Biochemist: What are we starting with? I have the target, an MmcQ/YjbR family DNA-binding protein: MTRQAKHGLSAAQLDALCGHWPGVSRDTKWGVDRVFSVGSKMFAVMPSDGSEGGRLSCKVADQRFLELTDQPGIIPAPYLARAHWISIVEPQRFATAELEAFVLDAYTLVRAKLTKKLQAALGPLPTVKARK
And a 66-residue minibinder: MTAEEFKARFEGMSVRELRRLAKELARNAPDFGIASAEAVDRVPPYMLIDELIDYFADEEEARRAQ

The predicted pose of the binder on its target:
């Protein structure tokens, strides 16, 4: 069997995953950071050029923060730890589907804090499972 | 003021102005998401803006709830 390609998540894969989700915008900040937002609030960030080992930072549920940051390859996000963001600094430790689930959870959490009017306008939540 | 209006306001500020505001909040506001004024200069401005949106939206909500 050739290389198992189902670990990690590239910036292109992240774009393909969430770029079409309701209300998502993306922008490149500081030359390299690809920032994904829903409404006016960011939910995920990673370098667009593969630098930093493909680090993925995202919002997580408050009650999950401590357990997640105890895992190898996950730290509290620099500068965003009090907002309960994590940084997955060794993304190759995780299946791509696990990383995609982190991104959907982050989108869902941030979207749930938008106004009810905006949430209603966005429609149903997206899914990450394309098929099996 | 909505999160979108706060974002537009903060995006219109210079990096120097953003850092000055964030440092003041880090020193004086226990609910601000950055607790160290010393660290502010290392924070990318777009992250400062996201933290400022959270702080001022929560403060406005608290004021109205009186």

Structural biologist: The site spans target strands carrying Asp33, Lys41 and Met42, loops carrying Trp30, Tyr79 and Leu80, and a helix carrying Arg82. All structures and binding effects here are computed and would need confirming by experiment.

Biochemist: Does changing the binder's alanine 39 to aspartate make binding tighter, looser or the same?

Structural biologist: About the same, by prediction. In helix 3, alanine grazes target Tyr79 and aspartate rests against it, but binder Met47 loses contact with target Met42. The starting design remains the current lead.

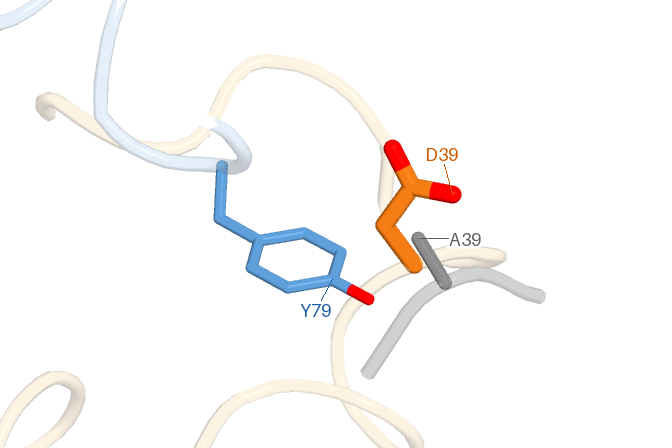
Alanine 39 to aspartate beside target Tyr79, with the old side chain gray, the new one orange and target residues blue. In every panel, a dashed line is a polar contact in that particular model; the text goes by what most predictions agree on, which may be fewer bonds.

Biochemist: Are glutamate 4 to aspartate, phenylalanine 32 to tyrosine and tyrosine 46 to glutamine together a gain, a loss or neutral?

Structural biologist: A predicted loss, with no reliable bound structure. Tyr46, in helix 4, normally touches target Lys29, Trp30, Val35, Met42 and Val45 and hydrogen-bonds to Asp33. Losing its ring may matter, but this variant cannot isolate that.

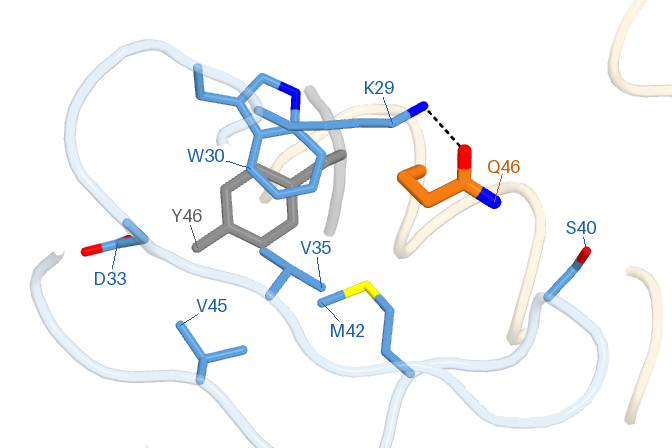
Tyrosine 46 to glutamine among target Trp30, Asp33, Val35 and Met42.

Biochemist: Would it bind better or worse with just tyrosine 46 to valine?

Structural biologist: Worse, the prediction suggests, and its placement is uncertain. Valine is probably too short to fill the ring's space, and has no hydroxyl for target Asp33.

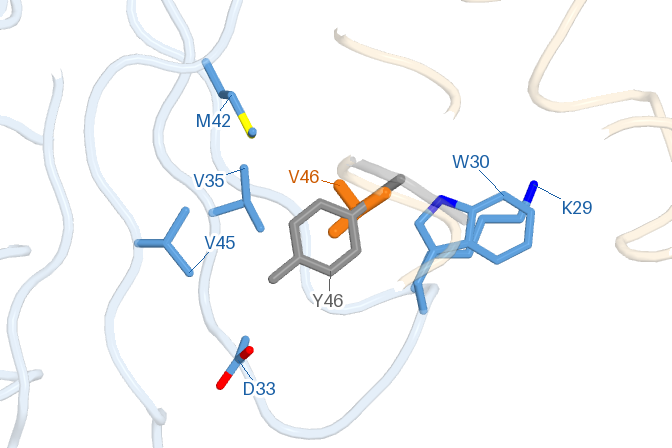
Tyrosine 46 to valine among target Trp30, Asp33, Val35 and Met42.

Biochemist: Do alanine 35 to valine and aspartate 50 to leucine raise, lower or preserve binding?

Structural biologist: They lower predicted binding sharply, leaving no dependable pose. The binder's loop residue Ala35 lay against target Arg82. Its Asp50, in helix 4, formed a salt bridge with target Lys41 and hydrogen-bonded to the Met42 backbone. Leucine's side chain can do neither, although either change could contribute.

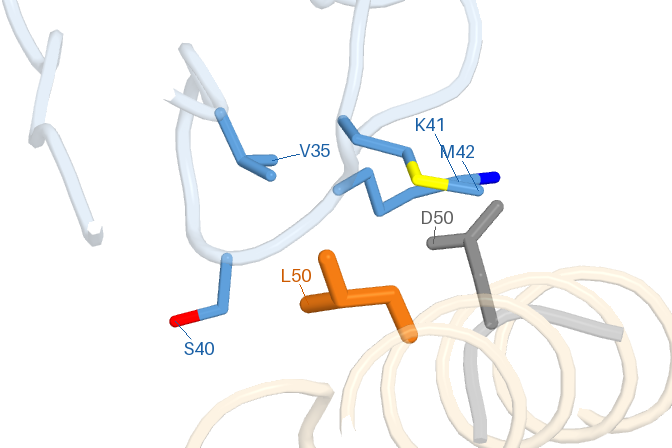
Aspartate 50 to leucine near target Lys41 and Met42.

Biochemist: After aspartate 31 to lysine and arginine 42 to histidine, how well does it bind?

Structural biologist: Better than before, by prediction, so this becomes the current lead. Loop position 31 goes from no steady contact to brushing target Arg82. His42, in helix 3, stays against target Tyr79 but loses arginine's backbone hydrogen bond. Binder Ala39 replaces Pro44 as a contact of that tyrosine, and binder Met47 reaches target Trp85. This repacking may help, but neither change can be credited alone.

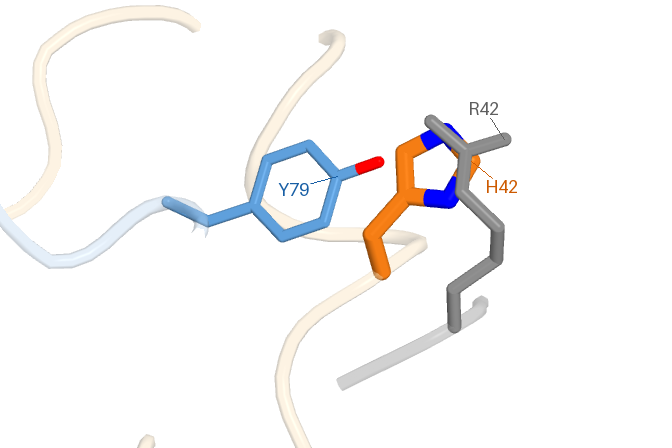
Arginine 42 to histidine beside target Tyr79.

Biochemist: Your verdict on proline 44 to lysine: tighter, looser or the same?

Structural biologist: Tighter in the model, making it the current lead. This loop position trades contact with target Trp30 for a salt bridge to Asp33, so complementary charge probably explains the gain.

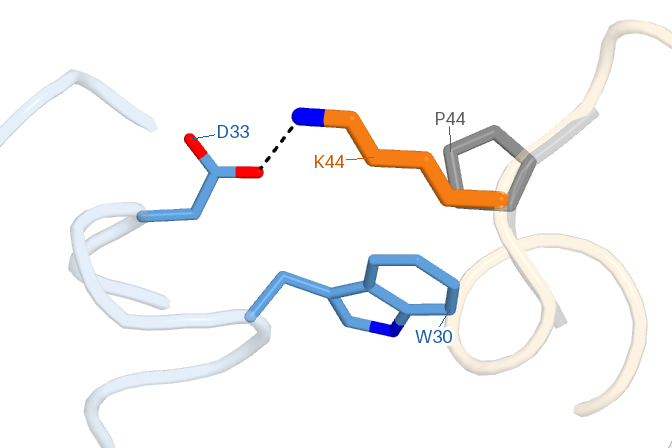
Proline 44 to lysine near target Trp30 and Asp33.

Biochemist: How would you label phenylalanine 32 to methionine with aspartate 50 to asparagine?

Structural biologist: A predicted loss. Loop position 32 gives up its backbone hydrogen bond to target Arg82. Asn50 still bonds to target Met42, but loses the salt bridge and backbone bond to Lys41. Either change could be responsible.

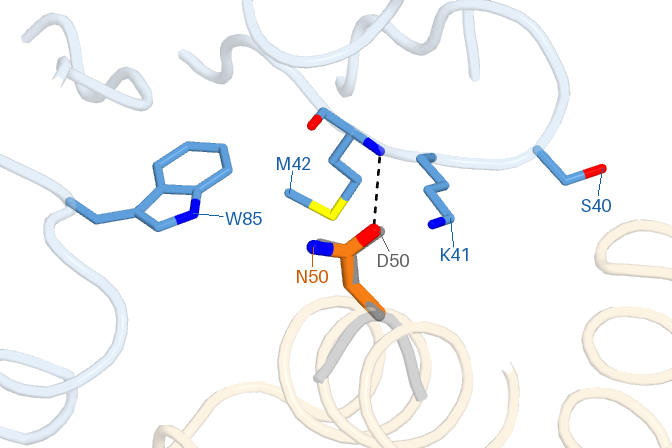
Aspartate 50 to asparagine near target Lys41, Met42 and Trp85.

Biochemist: Better or worse after alanine 29 to glutamate and methionine 47 to tyrosine?

Structural biologist: Neither; predicted binding is similar, and the current lead stays. Loop position 29 still only skims target Arg82. In helix 4, tyrosine covers target Met42, Leu80 and Trp85 as methionine did, suggesting this hydrophobic patch accepts either.

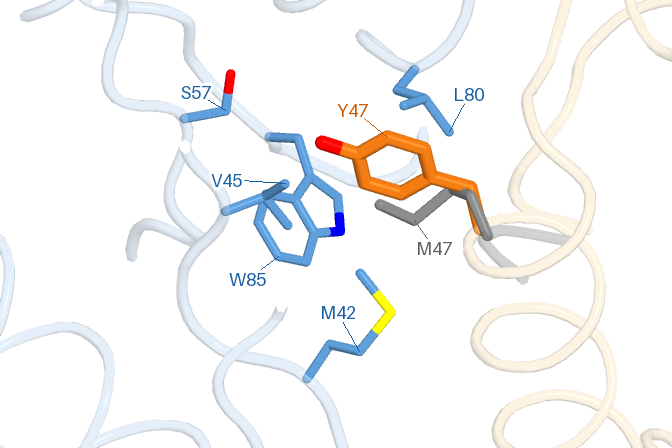
Methionine 47 to tyrosine among target Met42, Leu80 and Trp85.

Biochemist: Does isoleucine 53 to tryptophan raise, lower or preserve binding?

Structural biologist: It greatly lowers predicted binding. This helix 4 position keeps touching target Lys41 and adds Ser40, while binder Ala3 loses contact with that lysine. The bulky ring may crowd this edge.

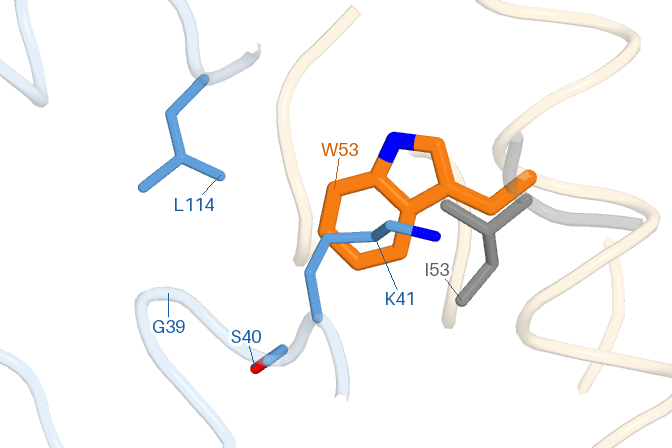
Isoleucine 53 to tryptophan near target Ser40, Lys41 and Leu114.

Biochemist: How well does it bind after histidine 42 to tyrosine?

Structural biologist: Much less well, by prediction, with no convincing placement. Histidine lay against target Tyr79, and a larger ring may not fit there.

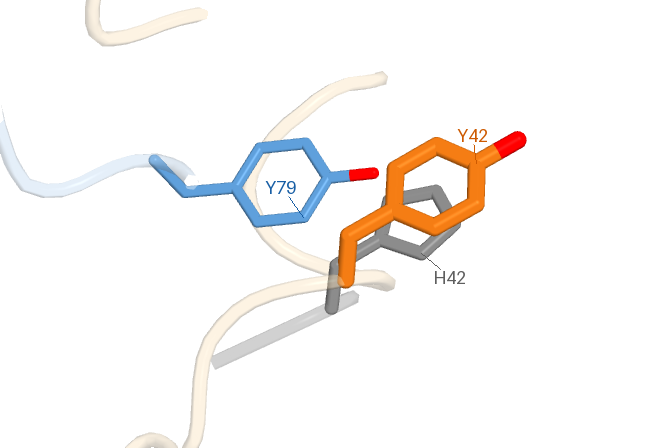
Histidine 42 to tyrosine beside target Tyr79, with the variant laid onto the earlier design's pose.

Biochemist: Tighter, looser or the same with lysine 7 to tyrosine, aspartate 50 to isoleucine and aspartate 58 to tryptophan?

Structural biologist: Far looser as computed, and the bound arrangement is unresolved. Lys7, in helix 1, touched target Ser40, while the two helix 4 aspartates paired with target Lys41 and Lys113. Removing both salt bridges is a plausible cause, though the changes are not separated.

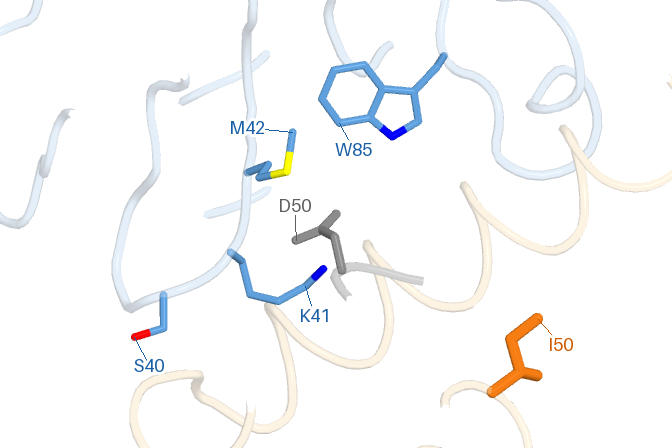
Aspartate 50 to isoleucine near target Lys41 and Met42, overlaid on the earlier design's pose.

Biochemist: Is isoleucine 53 to lysine a gain, a loss or neutral?

Structural biologist: A large predicted loss. Lysine adds a hydrogen bond to the target's Ser40 backbone, but sits against the like-charged Lys41, and binder Ala3 and Lys7 lose their contacts. Taken with tryptophan, this suggests the spot suits a compact, uncharged side chain.

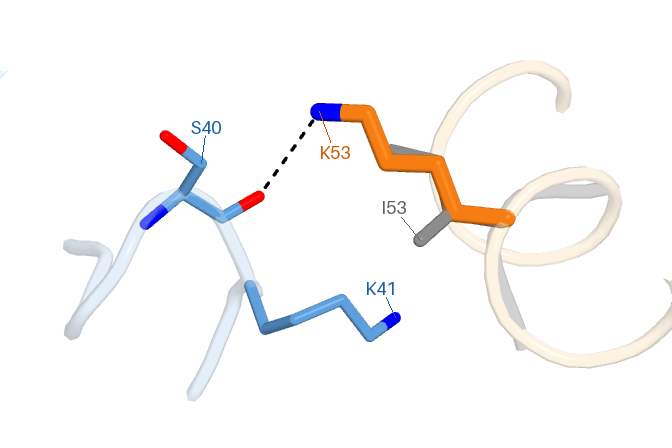
Isoleucine 53 to lysine beside target Ser40 and Lys41.

Biochemist: Would it bind better or worse with alanine 3 to asparagine, aspartate 50 to valine and glutamate 51 to isoleucine?

Structural biologist: Far worse, the model indicates. Position 3 shifts from target Lys41 to Gly39 and Ser40, while position 51 stays on target Leu80. Val50 touches target Met42 and Trp85 but loses all of aspartate's polar bonds. Those bonds may matter, since each variant replacing Asp50 has fared worse, though always alongside other changes.

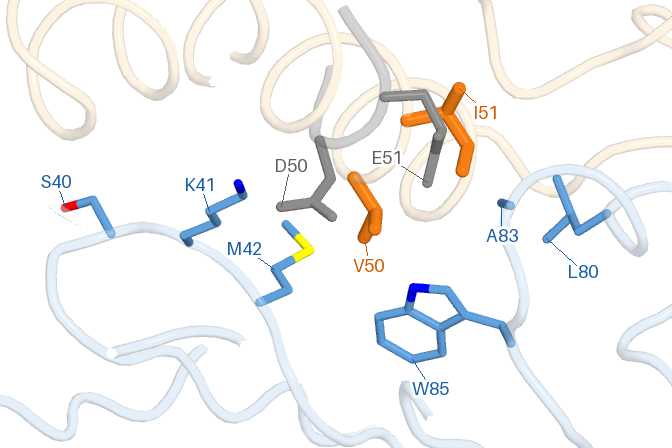
Aspartate 50 to valine and glutamate 51 to isoleucine near target Lys41, Met42, Leu80 and Trp85.

Biochemist: What do alanine 3 to tyrosine, alanine 35 to serine and histidine 42 to arginine do to binding?

Structural biologist: They lower it steeply in the prediction, which gives no trustworthy complex. The old residues met target Lys41, Arg82 (lightly) and Tyr79, respectively. Arginine was accommodated in the starting design, so bulk at position 3 is a suspect, but an unproven one.

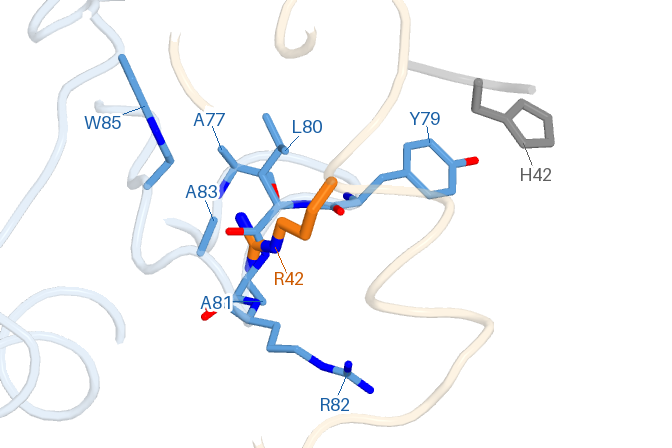
Histidine 42 to arginine near target Tyr79, Leu80 and Arg82, superimposed on the earlier design's pose.

Biochemist: How well does it bind after glutamate 4 to tyrosine, histidine 42 to methionine and tyrosine 46 to tryptophan?

Structural biologist: Much less well is the expectation, with no clear pose. Glu4 hardly reached target Ser40, whereas His42 and Tyr46 lay against target Tyr79 and Trp30, making those two changes likelier causes.

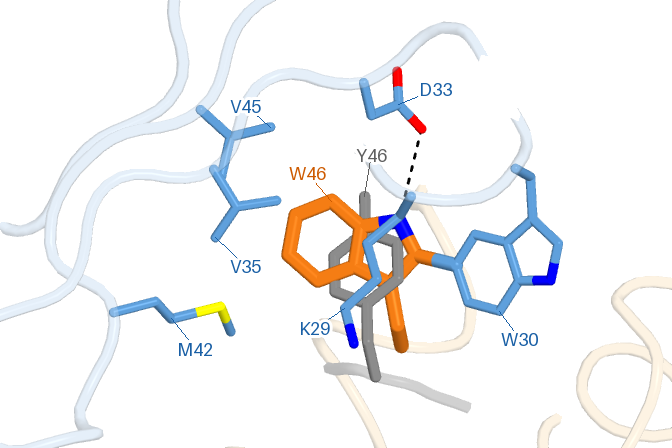
Tyrosine 46 to tryptophan among target Lys29, Trp30, Asp33 and Met42.

Biochemist: Your verdict on lysine 7 to asparagine, alanine 29 to glutamate and tyrosine 46 to histidine?

Structural biologist: Looser, as modelled. Positions 7 and 29 keep their contacts. His46 retains the hydrogen bond to target Asp33 but no longer reaches Val35, so the smaller ring may fill the site less well, though the other changes could contribute.

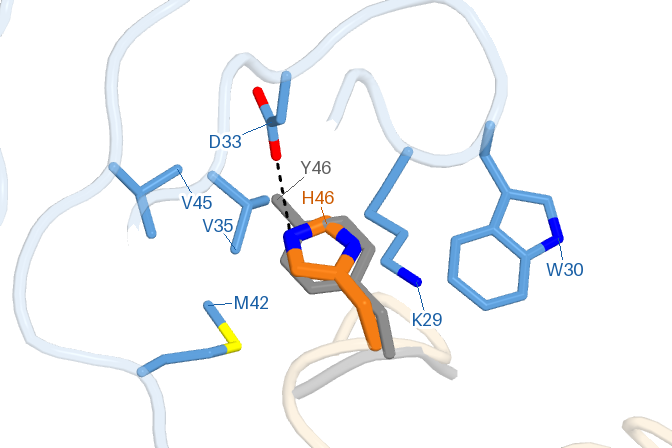
Tyrosine 46 to histidine among target Trp30, Asp33, Val35 and Met42.

Biochemist: Gain, loss or neutral for proline 45 to isoleucine?

Structural biologist: A large computed loss, and the binder cannot be placed reliably. Proline sat against target Trp30 at the start of helix 4. Its rigid ring probably both suits the aromatic face and shapes the backbone.

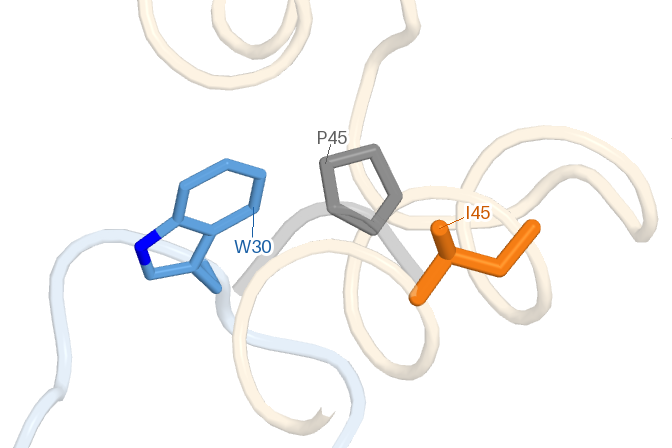
Proline 45 to isoleucine beside target Trp30.

Biochemist: Better or worse with tyrosine 46 to tryptophan alone?

Structural biologist: Far worse, by prediction. Tryptophan still hydrogen-bonds to target Asp33 and trades Lys29 for Val45 and Trp85. However, binder Gly33 loses its backbone bond to target Ala83, and binder Met47 leaves target Met42. The larger ring may push the binder out of position.

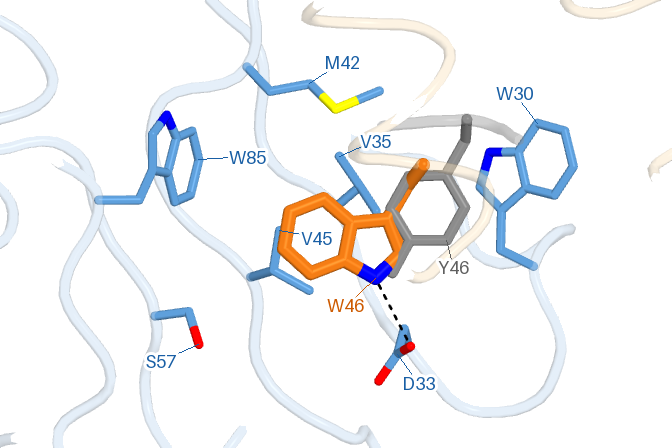
Tyrosine 46 to tryptophan among target Trp30, Asp33, Val45 and Trp85.

Biochemist: Do alanine 3 to asparagine, alanine 39 to aspartate and glutamate 51 to glutamine raise, lower or preserve binding?

Structural biologist: They raise predicted binding substantially, and this becomes the current lead. These positions, in helices 1, 3 and 4, still touch target Lys41, Tyr79 and Leu80, respectively. Binder Lys7 leaves target Ser40, and binder Asp54 loses a salt bridge to target Lys59, so the contacts do not explain the gain. Asp39 alone was neutral in the starting design, and no single change can take the credit.

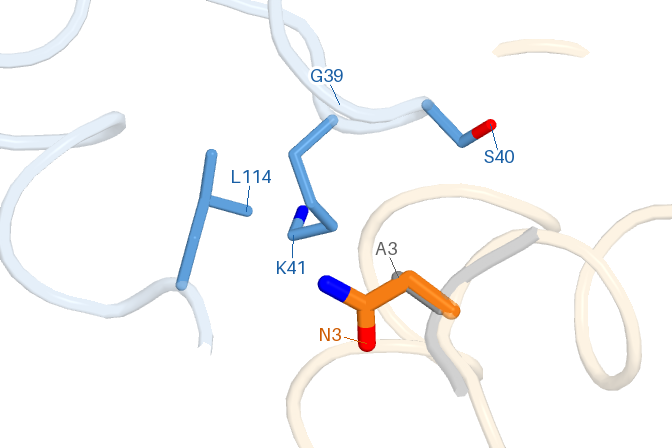
Alanine 3 to asparagine near target Gly39, Ser40 and Lys41.

Biochemist: Which design is best overall?

Structural biologist: That one, predicted to bind far better than the start, with a confidently modelled interface. It carries Asn3, Lys31, Asp39, His42, Lys44 and Gln51: MTNEEFKARFEGMSVRELRRLAKELARNAPKFGIASAEDVDHVKPYMLIDQLIDYFADEEEARRAQ

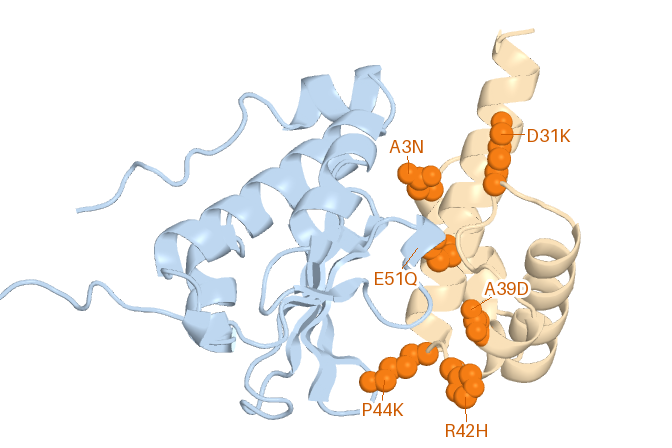
The final complex, with the target pale blue, the binder pale orange and side chains that differ from the start as orange spheres.

Biochemist: So what does this target want from a binder?

Structural biologist: The predictions favor an interface centred on helix 4: proline at 45 against target Trp30, tyrosine at 46 bonding to target Asp33, and methionine or tyrosine at 47 on the hydrophobic patch. Around that core they favor complementary charges, with lysine at 44 for target Asp33, aspartates at 50 and 54 for target Lys41, and aspartate at 58 for target Lys113. Histidine at 42 suits target Tyr79, while the backbone of binder residues 30 to 33 holds target Arg82 and Ala83. Binder Asn3, Asp39 and Gln51 are favored as a set.

They argue against replacing the binder's Pro45, making position 46 larger or smaller, putting tyrosine at 42, or swapping Ile53 for something bulky or positive. Removing Asp50 also looks unfavorable, although that evidence comes only from combined changes.